# Substitutions in a minibinder against an HNH endonuclease

The target was an HNH endonuclease from Actinomycetes.

Target sequence: MSAAPITPAAARRLRCALSEADVVERYRAKTARVDGHSCLFWIGAVSGRGHGRLWVGTDEDGRNVAVIAHRFGYGLAHGWDALAGAPVVTHACDNPLCQEPGHWRAGTHTDNRLEWAWRRHQLAGPLRDLRGARGRALAVRDAVRDGRPLDDVLTAGTSEGDRDQLPLWC

Starting minibinder sequence: MSGKLISNPAIADDLHDAFEDLKDKYGVLGIVVVTFTPEGIVVNAFATEEGDEYIRALKKKTEKKVRELS

The predicted pose of the binder on its target:
């Protein structure tokens, strides 16, 4: 089961947050460039699925609203209407922490399922990492925060079997 | 000067990130934090869905107590 749907109150809070300078500044402050990589890395809080999370305030009911960081970023780049019309935003770079707009794909739930199935068969990808999606994401985030090299961190969870196995298709 | 209840989004943001780390590391279901600042008192609460009801009730009681002090 995926995460629960965003409530109308939380959606209204998110819509407002996209135009609030303090929220946008906090979002951007939680991103970092790494030499030799084209991604814009998230260095804030990380969800159980390995995505960035950003607190964007409280809704009308006083409940905290935290959102997937790259969905907030997508709304900044393309506007609320585009975000509301894109139920799924994925990463073409296969880096779930990436906040680089050119690395995102907007799609349907069907498109996401087909891409997800394909990515499950990719060797050394985040979905096949022995640390799990969150464990890999945390290791990458922490290395970026500390200024440590990423190459060893990106491959540390790759099993010997995955490294030796040829793809069955694509 | 005063123990007045105030809000501070920067404090809330940092506390949210800390809560996510505590949740991941220890399975924490919720926190309520009272922060004393020169401008006043900030009360923040963050919770998982499982902890939400208890933590929201505790936050309300805490805010009431803070208002009684101001």
């Amino acid at each position: 089961m995926s995460a629960a749907p965003i409530t109308p109150a939380a959606a209204r809070r998110l819509r407002c947050a996209l135009s609030e300078a303090d929220v946008v500044e906090r979002y951007r402050a939680k991103t970092a460039r790494v030499d030799g990589h084209s991604c814009l890395f998230w260095i804030g809080a990380v969800s159980g699925r390995g995505h960035g999370r950003l607190w964007v305030g409280t809704d009308e009911d006083g409940r905290n609203v935290a959102v997937i960081a790259h969905r907030f970023g997508y709304g900044l780049a393309h506007g609320w209407d585009a975000l509301a019309g894109a139920p799924v935003v994925t990463h073409a770079c296969d880096n779930p922490l990436c906040q680089e707009p050119g690395h995102w794909r907007a799609g349907t739930h069907t498109d996401n399922r087909l891409e997800w199935a394909w990515r499950r068969h990719q060797l050394a990808g985040p979905l096949r990492d022995l640390r799990g999606a969150r464990g890999r994401a945390l290791a990458v985030r922490d290395a970026v925060r500390d200024g440590r090299p990423l190459d060893d961190v990106l491959t540390a969870g790759t099993s010997e079997g995955d490294r030796d196995q040829l793809p069955l298709w694509c | 000067m005063s123990g007045k209840l105030i809000s501070n989004p920067a404090i809330a943001d940092d506390l949210h990130d800390a809560f996510e780390d505590l949740k991941d590391k220890y399975g924490v279901l919720g926190i309520v934090v009272v922060t004393f600042t020169p401008e006043g008192i900030v009360v923040n609460a963050f919770a998982t869905e499982e902890g939400d009801e208890y933590i929201r009730a505790l936050k309300k009681k805490t805010e009431k107590k803070v208002r009684e002090l101001s």

All structures and binding effects here were computed rather than measured, and may be mistaken.

## The first helix and the target's Trp55 and Arg134

The substitution A12R, in the binder's first helix, was predicted to be strongly deleterious and was dropped. Ala12 had rested against the target's Trp55, whereas the arginine candidate could not be placed reliably on the target. A long, charged side chain probably did not fit where a methyl group had met the indole ring.

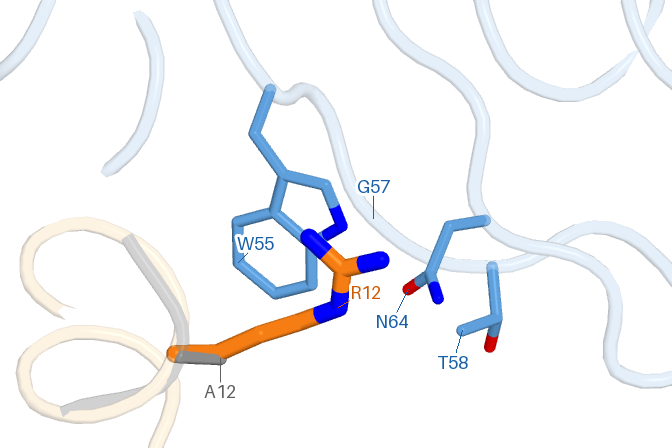
A12R overlaid on the parent's pose near target Trp55 and Asn64, with the old side chain in gray, the new one in orange and target residues in blue. Each close-up shows one of several predicted models, with close polar atoms joined by dashes; the text follows the consensus of the predictions, so the two can differ.

Combining A12Q with D13K also ranked far lower, so the starting design remained the parent sequence. The binder's Asp13 had formed salt bridges with target Arg26 and Lys30 and, like Ala12, had touched Trp55. No dependable complex emerged for the candidate. Lysine may have been repelled by those basic residues, or glutamine may have crowded the tryptophan, but the effects could not be separated.

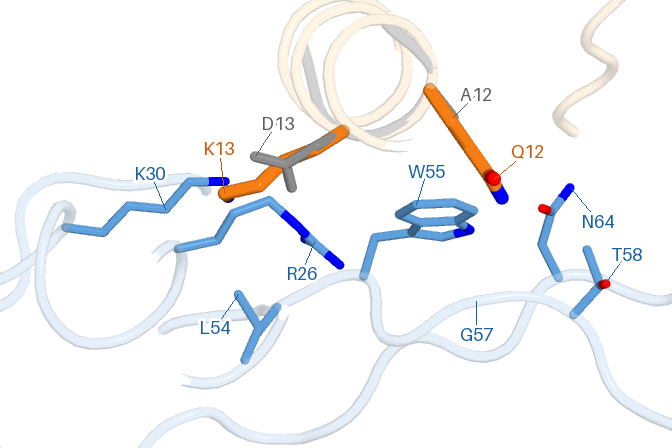
A12Q and D13K overlaid on the parent's pose, with target Arg26, Lys30 and Trp55.

Farther along the helix, A24A's neighbourhood was altered by D24A, and predicted affinity increased. Asp24 had made a salt bridge with target Arg134. Alanine still lay against that arginine, and the binder's Asp21 took over the charge pairing. Binder Glu20 also settled against target Arg53, although binder Lys23 drew near that same positive charge and Phe46 lost touch with target Trp55. One reading is that Asp21 was the better placed partner for Arg134. D24A entered the parent sequence.

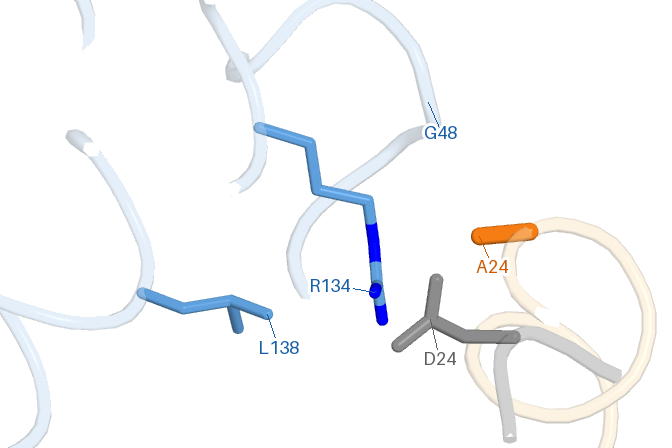
D24A beside target Arg134 and Leu138.

## Helix positions facing the target's Asp22 and Arg53

P9R, near the beginning of the first helix, was predicted to be neutral. Proline's contact with target Trp55 gave way to a salt bridge between the arginine and target Asp22, while binder Phe46 returned to Trp55. An exposed ion pair must compete with water, so the gains may only have balanced the loss. The candidate was not kept.

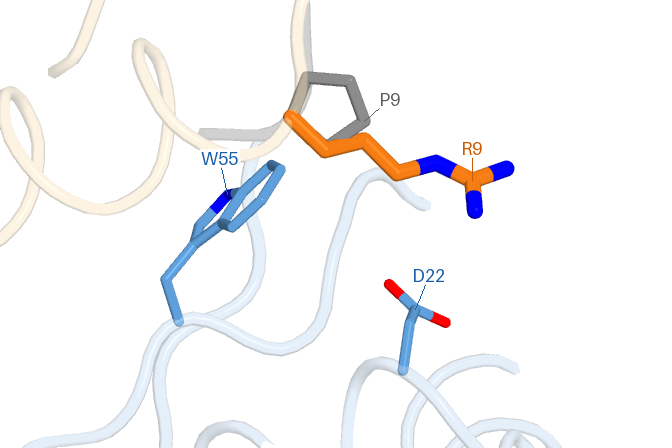
P9R with target Asp22 and Trp55.

Computed binding fell sharply with E20D, which was discarded. The binder's Glu20 had lain across target Ala45 and Arg53 and formed a salt bridge with the latter, but the aspartate candidate had no trustworthy binding mode. Aspartate keeps the charge and is one methylene shorter, which suggested that reach and aliphatic surface mattered here.

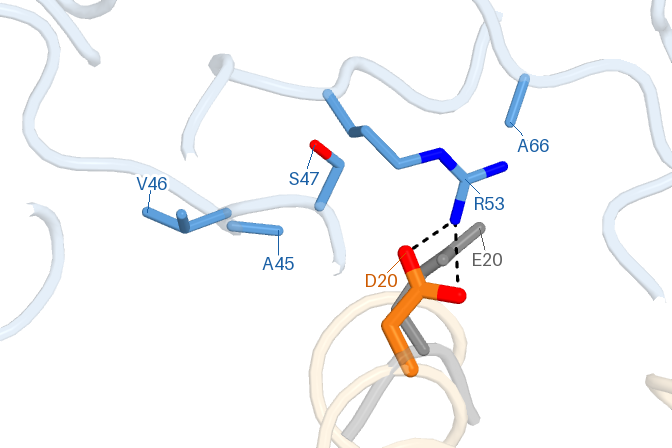
E20D near target Ala45, Arg53 and Ala66.

A candidate carrying both P9R and E20M ranked higher and became the parent sequence. Met20 preserved the packing against target Ala45 and Arg53 without the salt bridge. Arg9 retained proline's contact with target Trp55 and paired with the target's Glu20 and Asp22, despite lying close to target Arg13. Elsewhere, binder Asp21 switched from target Arg134 to Arg141, Ala24 eased away from Arg134, Lys23 left the vicinity of Arg53, and Phe46 regained Trp55.

Because P9R alone had been neutral, the gain seemed to depend on methionine, either by itself or together with Arg9. Its long, flexible side chain plausibly supplied the reach that aspartate lacked.

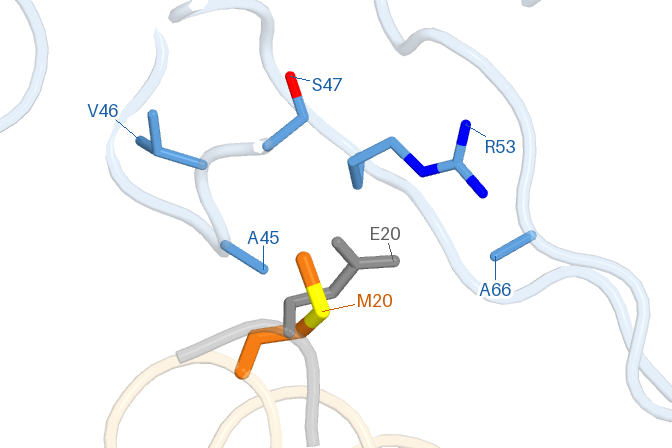
E20M near target Ala45, Arg53 and Ala66.

## Polar contacts with the target's basic residues

Pairing A24T in the first helix with D52S in the second left predicted affinity about the same. Ala24 had only grazed the target, whereas threonine leaned on target Arg134 and hydrogen-bonded to it. Serine, however, gave up the salt bridge from Asp52 to target Arg63. These changes may have cancelled, or both may have mattered little. Neither was retained.

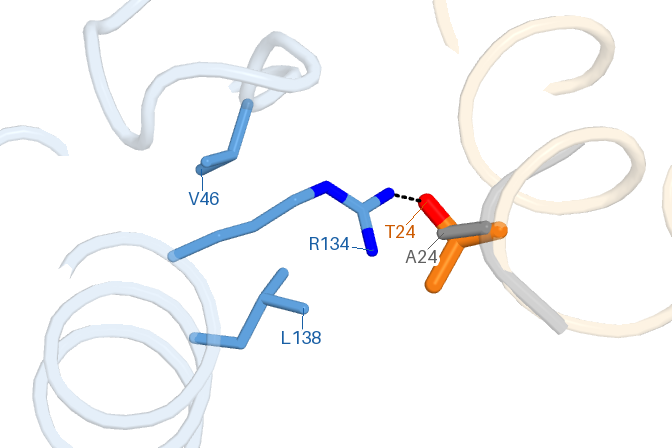
A24T with target Val46, Arg134 and Leu138.

D13S, in the first helix, was predicted to be beneficial. Aspartate had pressed against target Arg26 and paired with both Arg26 and Lys30, while serine simply hydrogen-bonded to Lys30. The contacts alone did not explain why losing salt bridges helped. Possibly a small, neutral side chain cost less to strip of water while still offering the lysine a partner. Ser13 was carried forward.

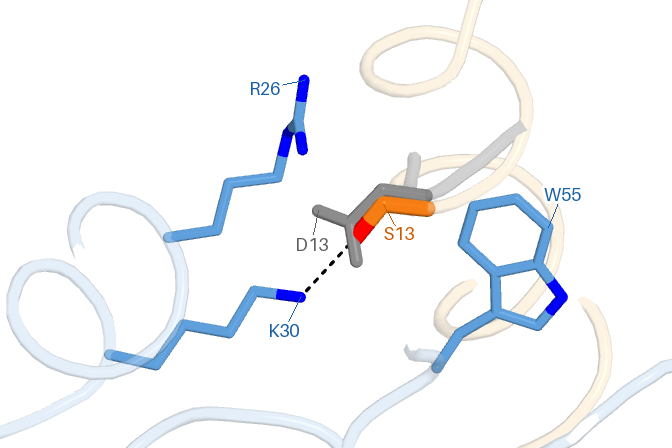
D13S among target Arg26, Lys30 and Trp55.

With R9K and A10R together, predicted affinity decreased and the parent sequence stood. Lys9 still touched target Trp55 but lacked arginine's salt bridges to target Glu20 and Asp22. Arg10, replacing an alanine that had just brushed target Arg26, paired with target Glu25, and binder Ser13 gained contact and a hydrogen bond with Arg26. The broad guanidinium group of Arg9 may have served the acidic patch better than lysine could, though A10R could also have been responsible.

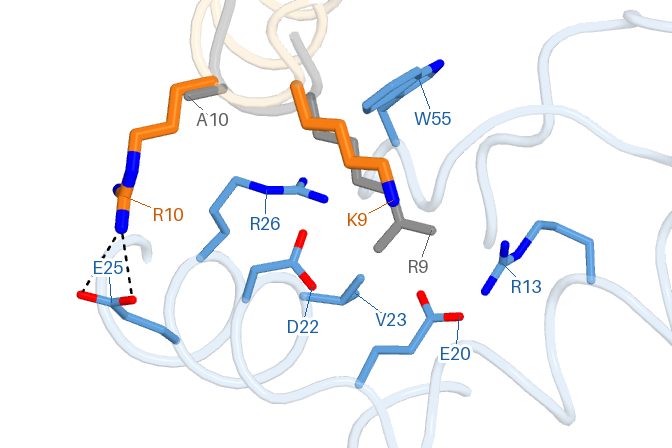
R9K and A10R with target Glu20, Asp22, Glu25, Arg26 and Trp55.

The S13K candidate ranked far below the parent sequence and was set aside. Serine had hydrogen-bonded to target Lys30, but with lysine the complex could not be modelled with confidence. A long, positive side chain beside target Arg26 and Lys30 probably met repulsion, consistent with the earlier candidate containing D13K.

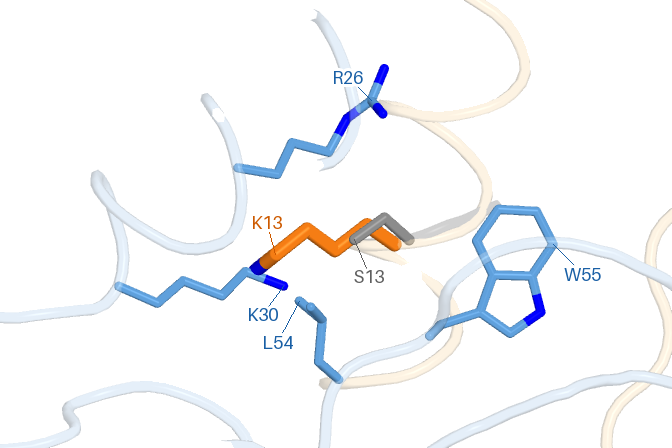
S13K overlaid on the parent's pose, with target Arg26, Lys30 and Trp55.

## The middle of the first helix and the surrounding scaffold

Computed binding went up when H16Y in the first helix was combined with G51R in the second. His16 had contacted target Arg53, Trp55 and Ala66, and tyrosine kept these while extending to target Ala45, which binder Asp17 ceased to touch. Position 51 had no lasting target contact before or after, although binder Arg56 gained a hydrogen bond to the backbone of target Asp61. The larger ring may have covered this largely nonpolar patch more fully, but neither substitution was tested alone. Both joined the parent sequence.

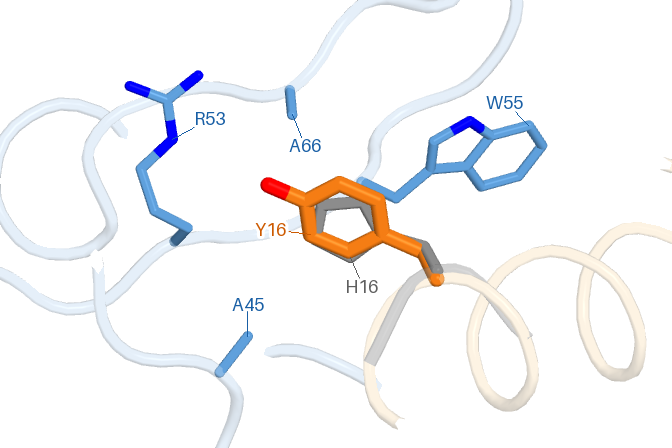
H16Y against target Ala45, Arg53, Trp55 and Ala66.

In the binder's second strand, V42T was predicted to be neutral and was not adopted. Neither valine nor the similarly shaped threonine engaged the target steadily, so the added hydroxyl presumably had nothing to offer the interface.

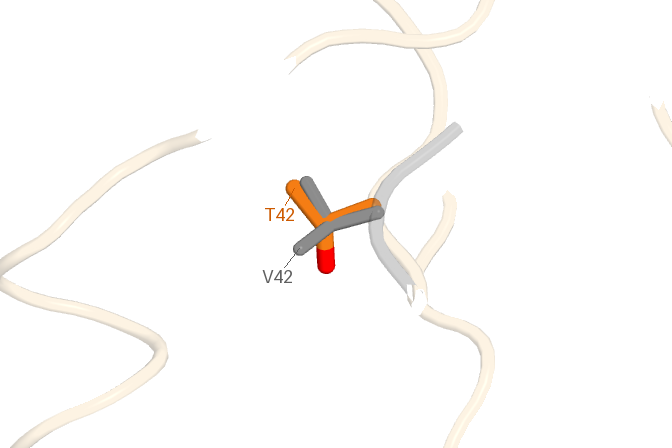
V42T, with no target residue close enough to be drawn.

F36S in the first strand, together with A57K in the second helix, ranked about level with the parent sequence, which was retained. Both positions lacked stable target contacts before and after, which probably explained why removing a ring and adding a charge made so little difference.

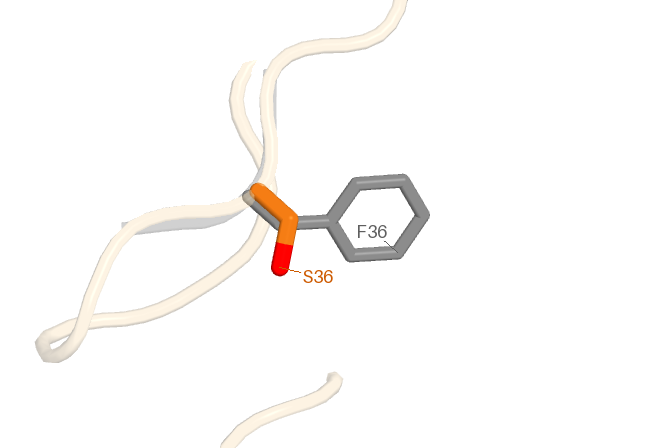
F36S, with no target residue near enough to show.

D14E made no appreciable difference to computed binding and was left out. Although it lay in the first helix, neither acid held a contact with the target. A methylene that had mattered greatly at binder position 20 appeared unimportant here.

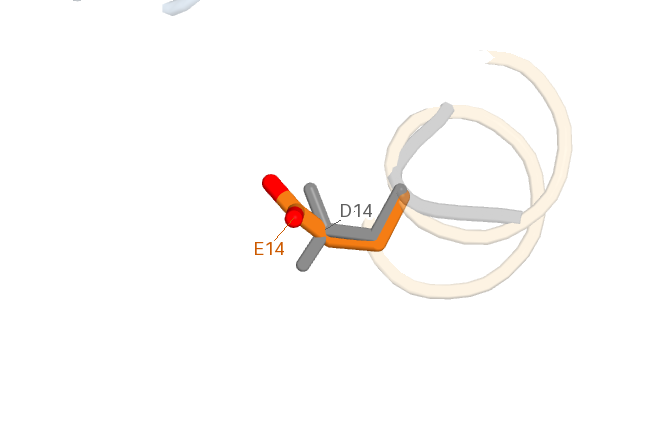
D14E, with no target residue within drawing range.

At the neighbouring position, S13L was predicted to be deleterious. Leucine lost serine's hydrogen bond to target Lys30, instead lying against Arg26 and Trp55 and making a backbone hydrogen bond with Arg26. Binder Asp14 and Asp17 gained salt bridges to that arginine and Ala24 reached target Leu138, but Tyr16 lost target Ala45. The added bulk may have nudged the helix into a less favorable seat despite the new contacts. Serine stayed.

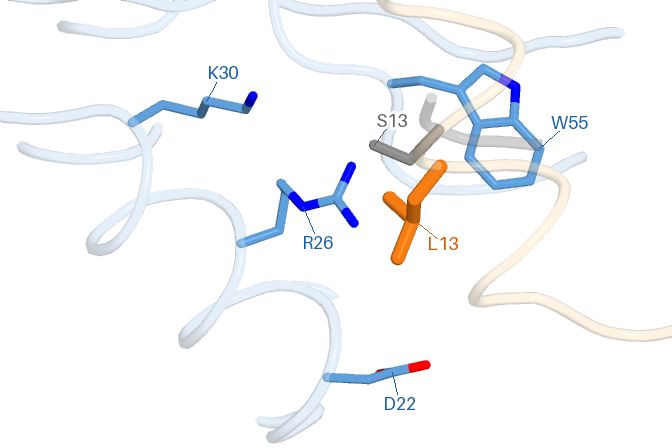
S13L with target Asp22, Arg26, Lys30 and Trp55.

Predicted affinity was essentially unchanged by T35V in the first strand, and the substitution was not taken up. It exchanged a hydroxyl for a methyl group at a site where neither residue had a persistent partner on the target.

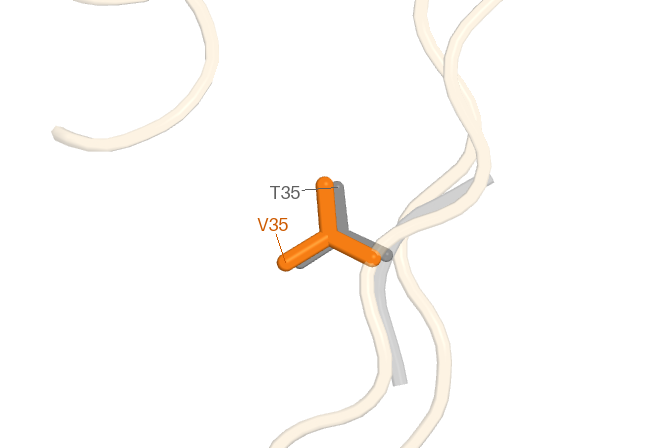
T35V, with no target residue close enough to appear.

On its own, F36S was predicted to be neutral, as it had been alongside A57K. Neither phenylalanine nor serine made steady contact with the target, and the parent sequence kept Phe36. The result did not establish whether the free binder needed that ring to fold.

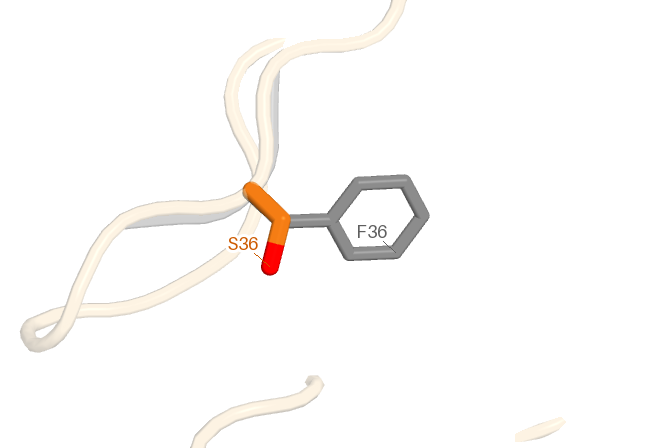
F36S as a single substitution, with no target residue in range.

The candidate with A12I and M20F, both in the first helix, ranked lower and was not kept. Ile12 touched target Trp55 as alanine had, but binder Phe46 lost its contact with that ring. Met20 had by then rested only on target Ala45, whereas phenylalanine also reached Ser47 and Arg53, and binder Tyr16 gained a hydrogen bond to Arg53. Either the branched isoleucine or the rigid phenyl ring may have disturbed a close fit.

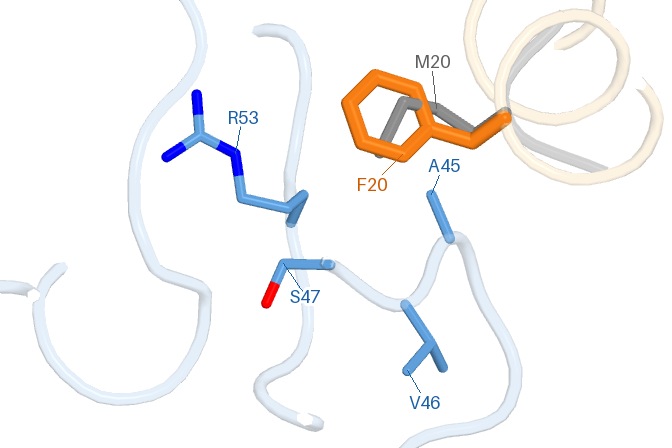
M20F near target Ala45, Ser47 and Arg53.

## The interface as a whole

The best design carried P9R, D13S, H16Y, E20M, D24A and G51R. It ranked far higher than the starting design, and its interface was predicted with confidence.

Final sequence: MSGKLISNRAIASDLYDAFMDLKAKYGVLGIVVVTFTPEGIVVNAFATEERDEYIRALKKKTEKKVRELS

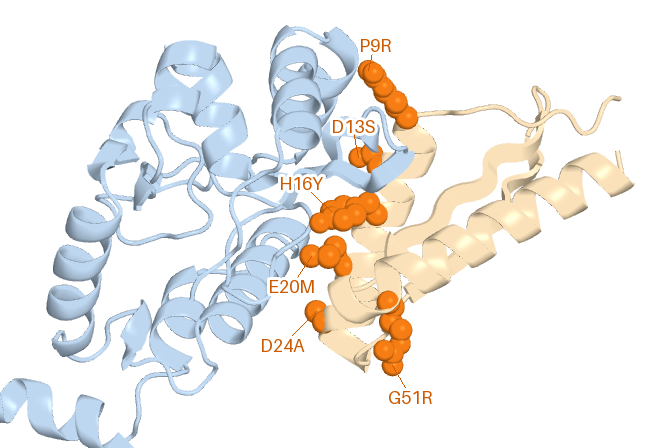
The whole final complex, with the target in pale blue, the binder in pale orange and side chains that differ from the start as orange spheres.

The predictions favored a first helix fitted closely over the target's Trp55, Ala45, Arg53 and Ala66. On the binder, that meant a small alanine at position 12, an aromatic ring at 16 (tyrosine, introduced together with Arg51) and a long, flexible side chain such as methionine at 20. Small residues were also preferred at 13, where serine hydrogen-bonded to target Lys30, and at 24, where alanine outranked aspartate.

Complementary charges surrounded this patch in the favored model. Binder Arg9 met target Glu20 and Asp22, while binder Asp17 met Lys30, Asp21 met Arg141 and Arg145, and Asp52 met Arg63. The binder's Ala45 made a backbone hydrogen bond to target Asn64, its Phe46 lay against Trp55 and Asn64, and its Arg56 contacted Asp61 and Arg63, although these binder positions were never varied.

The predictions argued against lysine or leucine at position 13, the short aspartate at 20 and arginine at 12. Glutamine or isoleucine at 12, phenylalanine at 20 and lysine at 9 with arginine at 10 were also disfavored, on the weaker evidence of paired substitutions. Candidates altered only outside the contact surface changed little, and at the interface, predicted affinity appeared to depend more on side chains of suitable size and charge than on extra contacts.